Mutating a nanobody against a Streptomyces antibiotic biosynthesis monooxygenase

Target, antibiotic biosynthesis monooxygenase from Streptomyces: MEFIQIIDYETTQPEAVQALGERFRKEQEGVPGGPSRVMWLHDRDNPDRYVTLLEFPSYEEAMANSGRPEVQEFAARMTELCSREPVFSNCDLRERMER

Starting nanobody, numbered sequentially along the chain: QVQLQESGGGLVQPGGSLRLSCAASGSSFIIGAMGWYRQVPGKERELVATILITGTANFADSARGRFTISRGNAKNTVYLQMNNLKPEDTAVYYCWSIPESNPWRGTWGQGTQVTVSS

The two are predicted to dock like this:
Amino acid sequence: MEFIQIIDYETTQPEAVQALGERFRKEQEGVPGGPSRVMWLHDRDNPDRYVTLLEFPSYEEAMANSGRPEVQEFAARMTELCSREPVFSNCDLRERMER
Amino acid sequence: QVQLQESGGGLVQPGGSLRLSCAASGSSFIIGAMGWYRQVPGKERELVATILITGTANFADSARGRFTISRGNAKNTVYLQMNNLKPEDTAVYYCWSIPESNPWRGTWGQGTQVTVSS
Repeated sequence: MEFIQIIDYETTQPEAVQALGERFRKEQEGVPGGPSRVMWLHDRDNPDRYVTLLEFPSYEEAMANSGRPEVQEFAARMTELCSREPVFSNCDLRERMER
Repeated sequence: QVQLQESGGGLVQPGGSLRLSCAASGSSFIIGAMGWYRQVPGKERELVATILITGTANFADSARGRFTISRGNAKNTVYLQMNNLKPEDTAVYYCWSIPESNPWRGTWGQGTQVTVSS
């Protein structure tokens, strides 16, 4: 079952977050695994709040991805840039509708 | 806050076997993945094996076929069975884990020494 990981965080350093994310994505080019889709969202009503949506083919692939050492290093750097502990929502995709 | 305690290391002859254990404590969260890394002095830690709460395991090439990994999820314990040990398997072996509810908060054990020597 397709799996959606939602990462809800706050940062006062969004440029540093963007740069870190871009560097990580370049380092992961050609590496198997990882999310099939990533969306980075900025909350219009709470200026420091950002949300990252990660799509994976399964919960198992998402957990295996998180267990990679380079992903754990990226996560540590991201956590340092957050002004609070990130909140994770781990969701099974129940329905997708497109118009 | 998850704390990890390894055991089972020691000195063994080439061709021998050891079983490493790691127990997680202090956790109120489901541990989504556990596993083992190893480190030779002067080198970076390298992956040995991982196991998900679903039972899915993954191995580094150097361990595949010689090592097995298993997990007692109710006890938050992971085991690494190492067979046909070689001198190049000599290292400090570290347990690690990540919680399901915040996979960015991986934790490490203190390490257990494995020495393979005549």

All structures and outcomes here were computed rather than measured, and real binding may differ.

1. The first mutant was G32->W/W104->T. The binder's G32, in CDR1, grazed target Y59 and M63, while W104, in CDR3, lay against target I7, A75, M78, P86 and F88. Predicted binding fell far below that of the starting design. No reliable pose emerged. Threonine probably could not cover this hydrophobic patch, though bulk at position 32 may also have hurt.

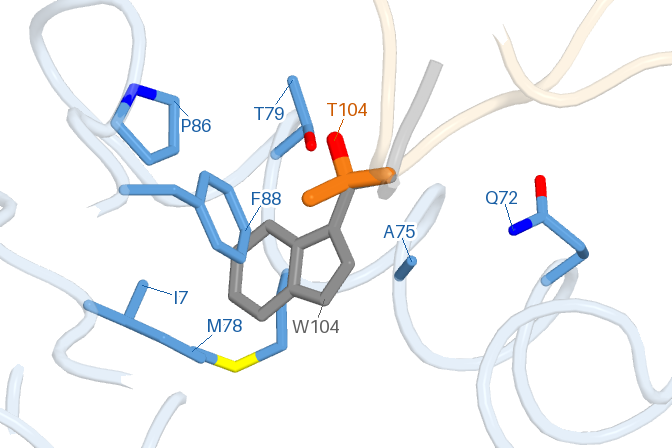
W104->T overlaid on the earlier pose near I7, A75, M78 and F88, with the old side chain gray, the new one orange and target residues blue. The close-ups each come from a single predicted structure, whose polar contacts are dashed; the text follows the consensus of the predictions, so the two can differ.

2. G32->Q/L52->R changed the same glycine and a CDR2 leucine that rested on target E60. The pair was predicted to make the binder stick less tightly, and its placement was uncertain. Arginine might seem suited to a glutamate, but either long polar side chain may have been hard to accommodate.

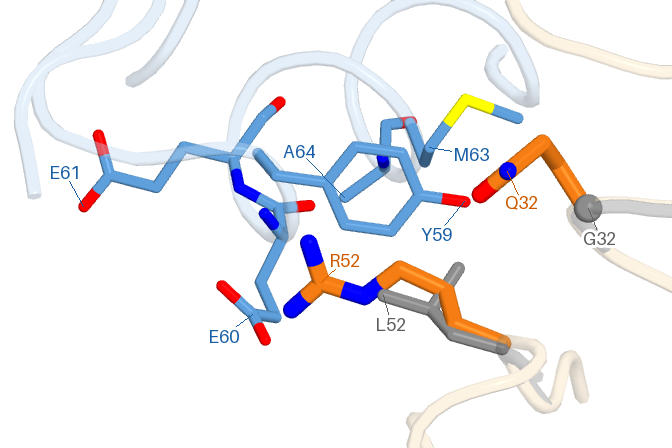
G32->Q/L52->R overlaid on the earlier pose near target Y59, E60 and M63.

3. N102->R/P103->S altered two CDR3 residues lying against target F88. N102 also hydrogen-bonded to target E85, and the backbone of P103 to target Q72. The mutant was expected to bind worse and had no dependable pose. Proline restricts the backbone, so its removal may have loosened the loop.

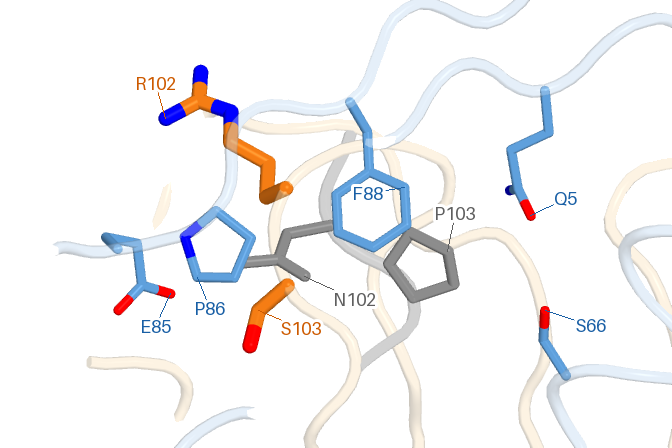
N102->R/P103->S overlaid on the earlier pose near target E85 and F88.

4. P103->N/W104->I replaced that proline and the tryptophan on the target's hydrophobic patch. In the prediction, this severely compromised binding, leaving no clear binding mode. Isoleucine is hydrophobic but probably lacked the reach of an indole ring, although the proline's loss could also have contributed.

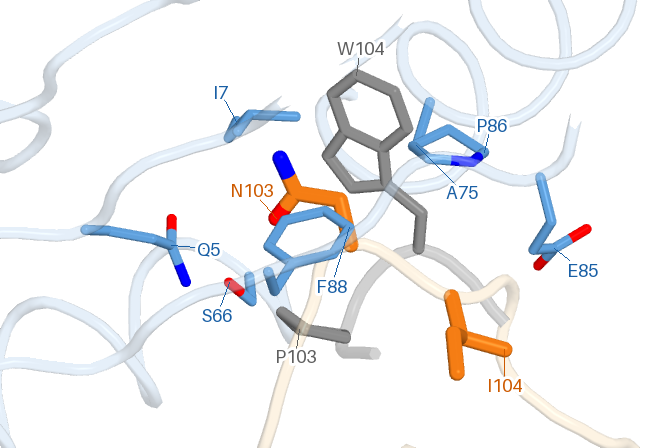
P103->N/W104->I overlaid on the earlier pose near target I7, A75 and F88.

5. In I53->M/I98->G, the CDR2 isoleucine had only brushed target Y59, whereas the CDR3 isoleucine had packed against target M63 and S66. The modelled grip was far looser than before, and the complex was poorly defined. Glycine at 98 plausibly both left a gap and made the loop more flexible.

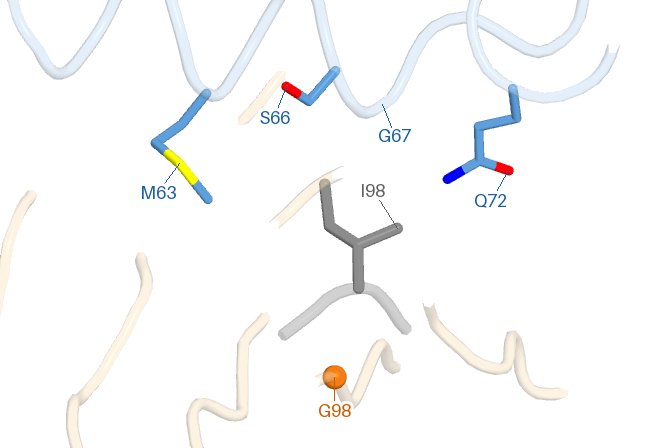
I98->G near target M63, S66 and G67.

6. N102->I/P103->L put aliphatic side chains in place of the two residues that met target F88 and bonded to target E85 and Q72. This was a weaker predicted binder than the best design so far, with no trustworthy pose. Isoleucine cannot form a side-chain hydrogen bond, and leucine lacks proline's rigidity, so either could have been responsible.

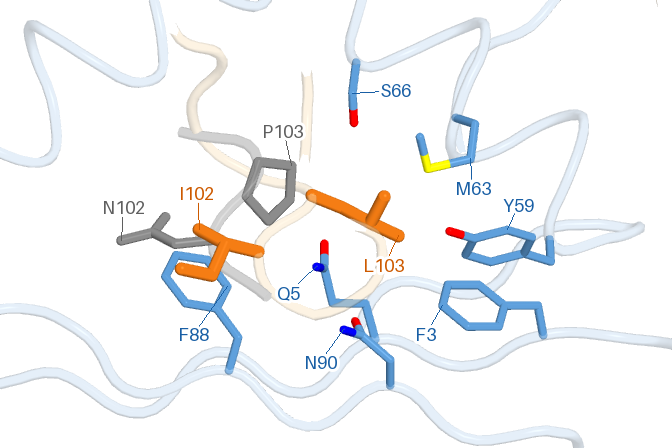
N102->I/P103->L near target M63, S66 and F88.

7. L52->S/W104->I shrank the leucine on target E60 and the tryptophan spanning target I7, M78 and F88. Computed binding fell well short of the best design so far, and no pose was convincing. Every mutant lacking W104 had now dropped steeply, which suggested that the ring was an anchor, though it was never changed alone.

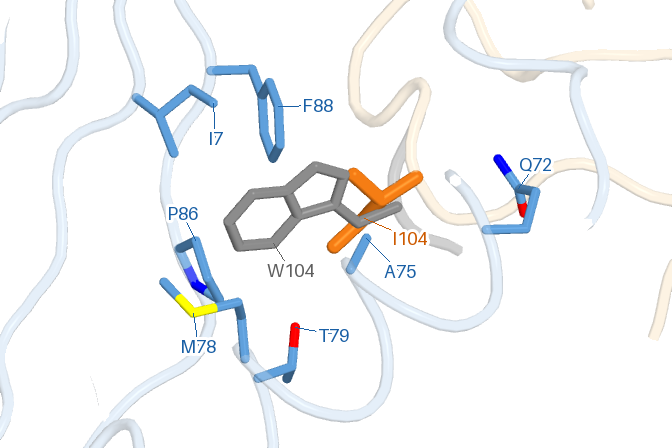
W104->I near target I7, A75, M78 and F88.

8. L52->M/T54->K changed two CDR2 residues, which had rested on target E60 and Y59 respectively. The mutant was predicted to stick about as tightly as before. M52 kept the E60 contact and reached target M63, while K54 found no stable partner, so gain and loss may have cancelled. The starting design remained the parent.

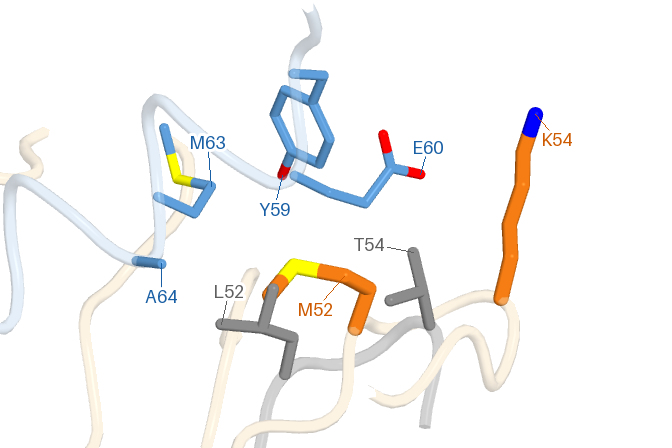
L52->M/T54->K near target Y59, E60 and M63.

9. N102->D/R105->F altered both CDR3 partners of target E85, which had received a hydrogen bond from N102 and a salt bridge from R105. The mutant was expected to bind less well and could not be placed reliably. Removing a positive charge and adding a negative one probably made the loop a poor match for the glutamate.

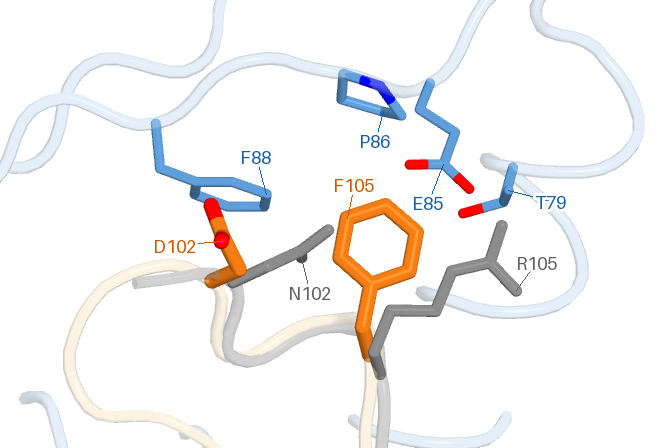
N102->D/R105->F near target E85, P86 and F88.

10. E100->V/R105->H changed the same arginine and a CDR3 glutamate. E100 had lain against target Y59 and hydrogen-bonded to it, while its backbone bonded to target N90. Binding appeared greatly weakened in the model, with no settled pose. Valine has no polar side chain to offer Y59, and mostly uncharged histidine would likely pair poorly with E85.

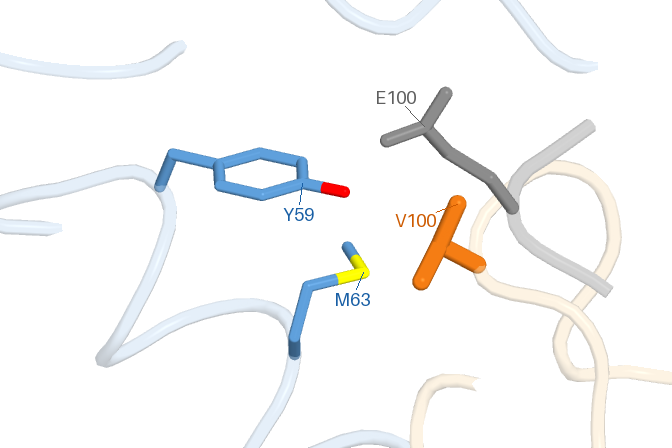
E100->V near target Y59 and M63.

11. E100->D/S101->V shortened the partner of target Y59 and replaced a serine that skimmed target F88 and N90. The predicted grip was looser than before, and the pose was uncertain. Aspartate keeps the charge but may have fallen short of Y59, or the branched valine may have disturbed the loop.

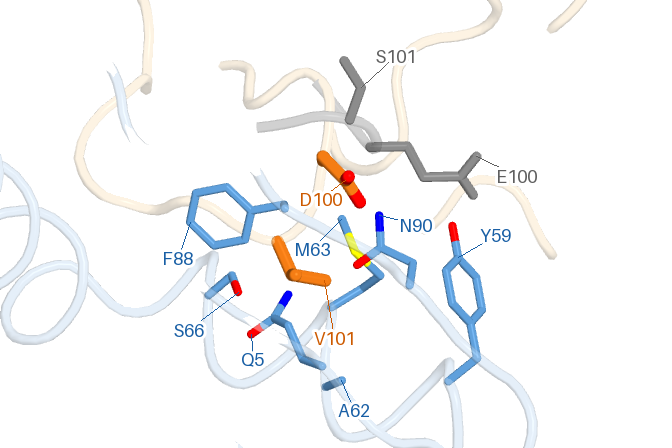
E100->D/S101->V overlaid on the earlier pose near target Y59, F88 and N90.

12. In T56->R/G106->Q, the CDR2 threonine had hardly reached target E60, and the CDR3 glycine had made a backbone hydrogen bond to target Q72. The mutant was a far stronger predicted binder and became the best design so far. R56 lay along E60 and formed a salt bridge with target E61, while Q106 packed against Q72. The binder's T54 also gained a hydrogen bond to E60, and P103 a contact with target S66. A long positive side chain probably suited the acidic helix, but the two mutations were not tested separately.

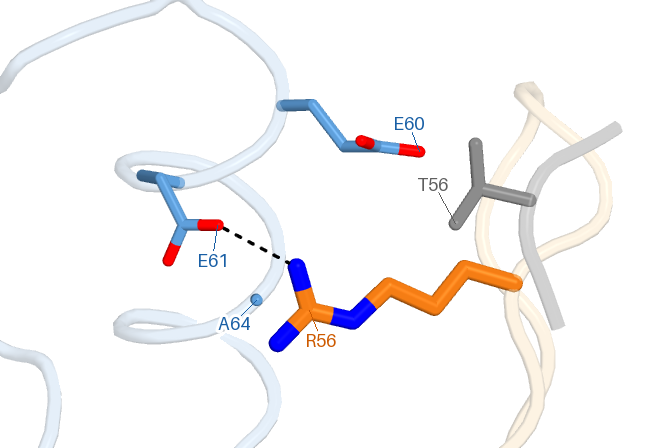
T56->R near target E60, E61 and A64.

13. L52->E/P103->Y was made on this new parent, where L52 covered target E60, M63 and A64, and P103 met target S66, F88 and Q72. Its predicted binding was far below the parent's. The binder shifted, E52 had no lasting contact, and Y103 kept only F88. T54 also lost its hold on E60, and R56 its salt bridge to E61. Repulsion between E52 and the target's glutamates is a likely cause, perhaps compounded by the bulky tyrosine.

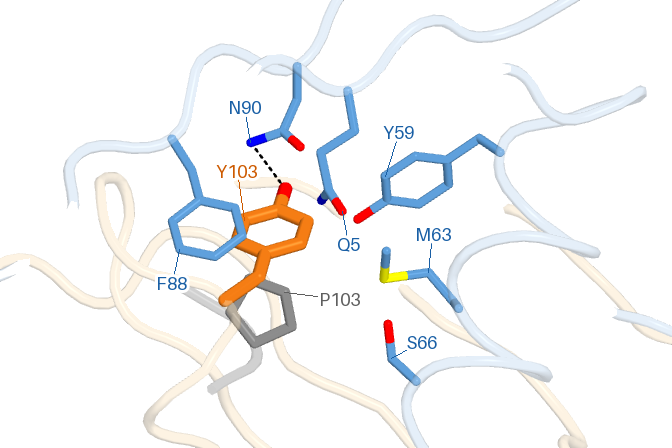
P103->Y near target M63, S66 and F88.

14. I98->Y/E100->L replaced the isoleucine on target S66 and the glutamate bonded to target Y59 and N90. The pair was predicted to make the binder stick much less tightly, and no credible pose was found. Leucine gave up the side-chain hydrogen bond to Y59, and tyrosine may have been too large for position 98.

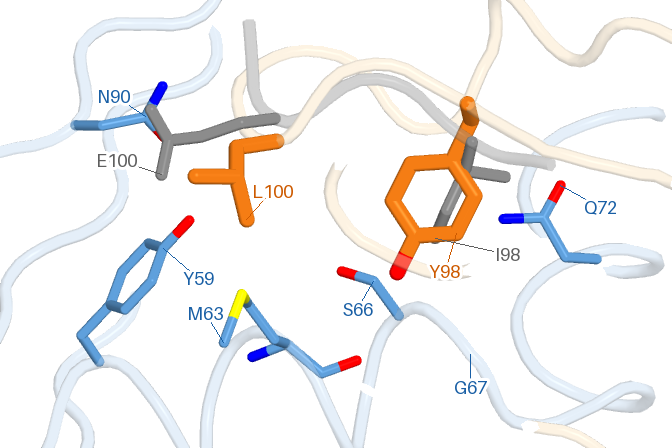
I98->Y/E100->L overlaid on the earlier pose near target Y59, M63 and S66.

15. S101->T/P103->I changed the serine skimming target F88 and N90 and the proline meeting target S66, F88 and Q72. The mutant was computed to bind far worse. Yet T101 sat much as serine had, and I103 kept the proline's contacts and added target M63. The contacts did not explain the drop, which may have reflected a less stable loop shape.

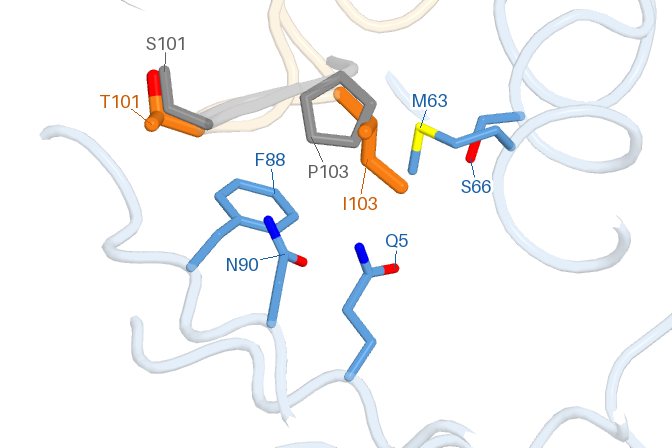
S101->T/P103->I near target M63, S66, F88 and N90.

16. P103->S/R105->K changed the same proline and the arginine paired with target E85. The model suggested weaker binding. K105 kept the salt bridge, and S103 hydrogen-bonded to target S66 and, through its backbone, to Q72, but no longer packed against F88. The loss of that packing or of proline's stiffness may have outweighed the new bond.

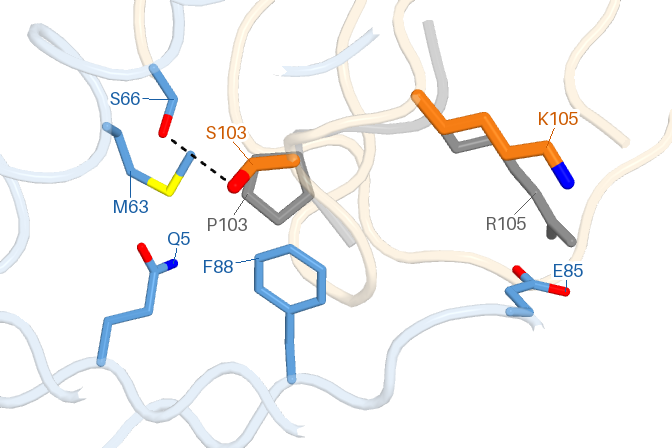
P103->S/R105->K near target S66, E85 and F88.

17. S28->T/G32->A altered CDR1, where S28 had no regular contact with the target and G32 just grazed target M63. The predicted grip was tighter than before, and both mutations were carried forward. T28 still found no partner, but A32 packed against M63. A methyl group probably filled a small space that had not suited the larger tryptophan or glutamine, although a contribution from T28 could not be excluded.

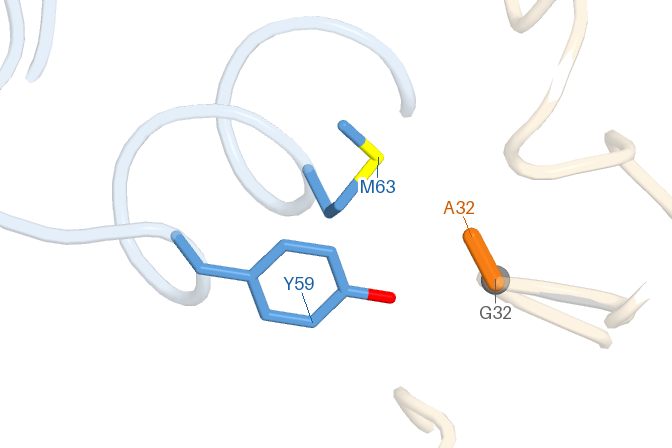
G32->A near target Y59 and M63.

18. In T54->S/Q106->I, the threonine had touched target Y59 and E60 and hydrogen-bonded to the latter, while the glutamine had rested on target Q72. The mutant was a much weaker predicted binder. S54 kept its hold on E60 but lost Y59, and I106 still met Q72. Elsewhere, the binder's I53, P103 and W104 lost contact with target Y59, S66 and F74 respectively. Losing threonine's methyl or glutamine's amide may have unsettled the wider fit.

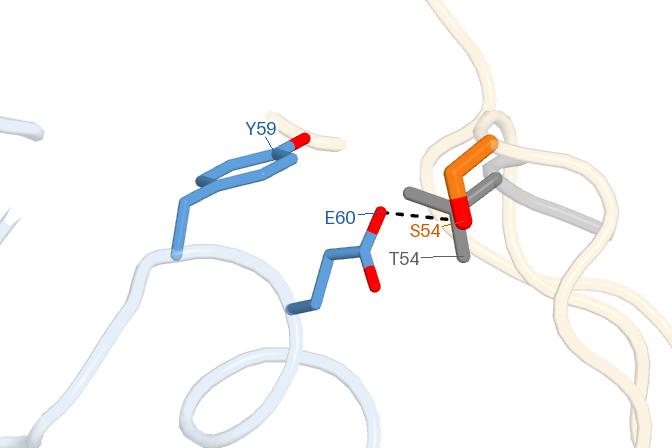
T54->S near target Y59 and E60.

19. F29->S/A33->V changed two CDR1 residues, neither of which had touched the target consistently. The mutant outperformed the best design so far in predicted binding, and both mutations were kept. S29 remained without a partner, while V33 reached target M63. The binder's W96 gained a contact with target Q72, and W104 lost one with target F74. Extra hydrophobic packing on M63 probably helped, though S29 may have acted indirectly.

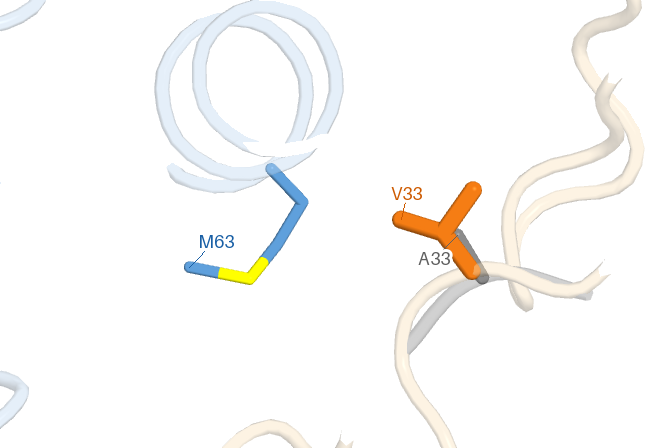
A33->V near target M63.

Mutant 19 was the best overall, carrying S28->T/F29->S/G32->A/A33->V/T56->R/G106->Q. It had a confidently modelled interface and was predicted to bind far better than the starting design.

Final nanobody: QVQLQESGGGLVQPGGSLRLSCAASGSTSIIAVMGWYRQVPGKERELVATILITGRANFADSARGRFTISRGNAKNTVYLQMNNLKPEDTAVYYCWSIPESNPWRQTWGQGTQVTVSS

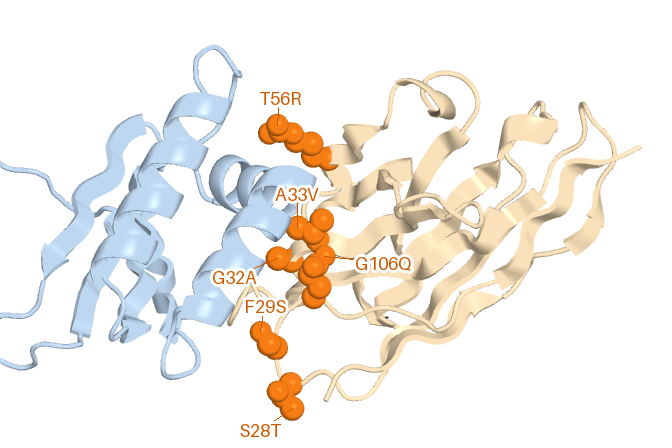
The final complex, with the target pale blue, the binder pale orange and side chains that differ from the start as orange spheres.

For this target, the predictions favored preserving the core of the binder's CDR3. That meant a large aromatic W104 on target I7, A75, M78, P86 and F88, a rigid P103 against target S66 and F88, and a medium-sized hydrophobic I98 on S66. They also favored polar partners: E100 for target Y59, and N102 and R105 for target E85.

Around that core, the predictions favored a positive R56 beside target E60 and E61, T54 hydrogen-bonding to E60, and Q106 against target Q72. Small hydrophobic side chains at binder positions 32 and 33 suited target M63, and position 52 accepted leucine or methionine. They disfavored shrinking W104, replacing P103 or E100, adding bulk at 32, and placing acidic side chains near the target's glutamates. Since mutations always came in pairs, each single-position preference remains an inference.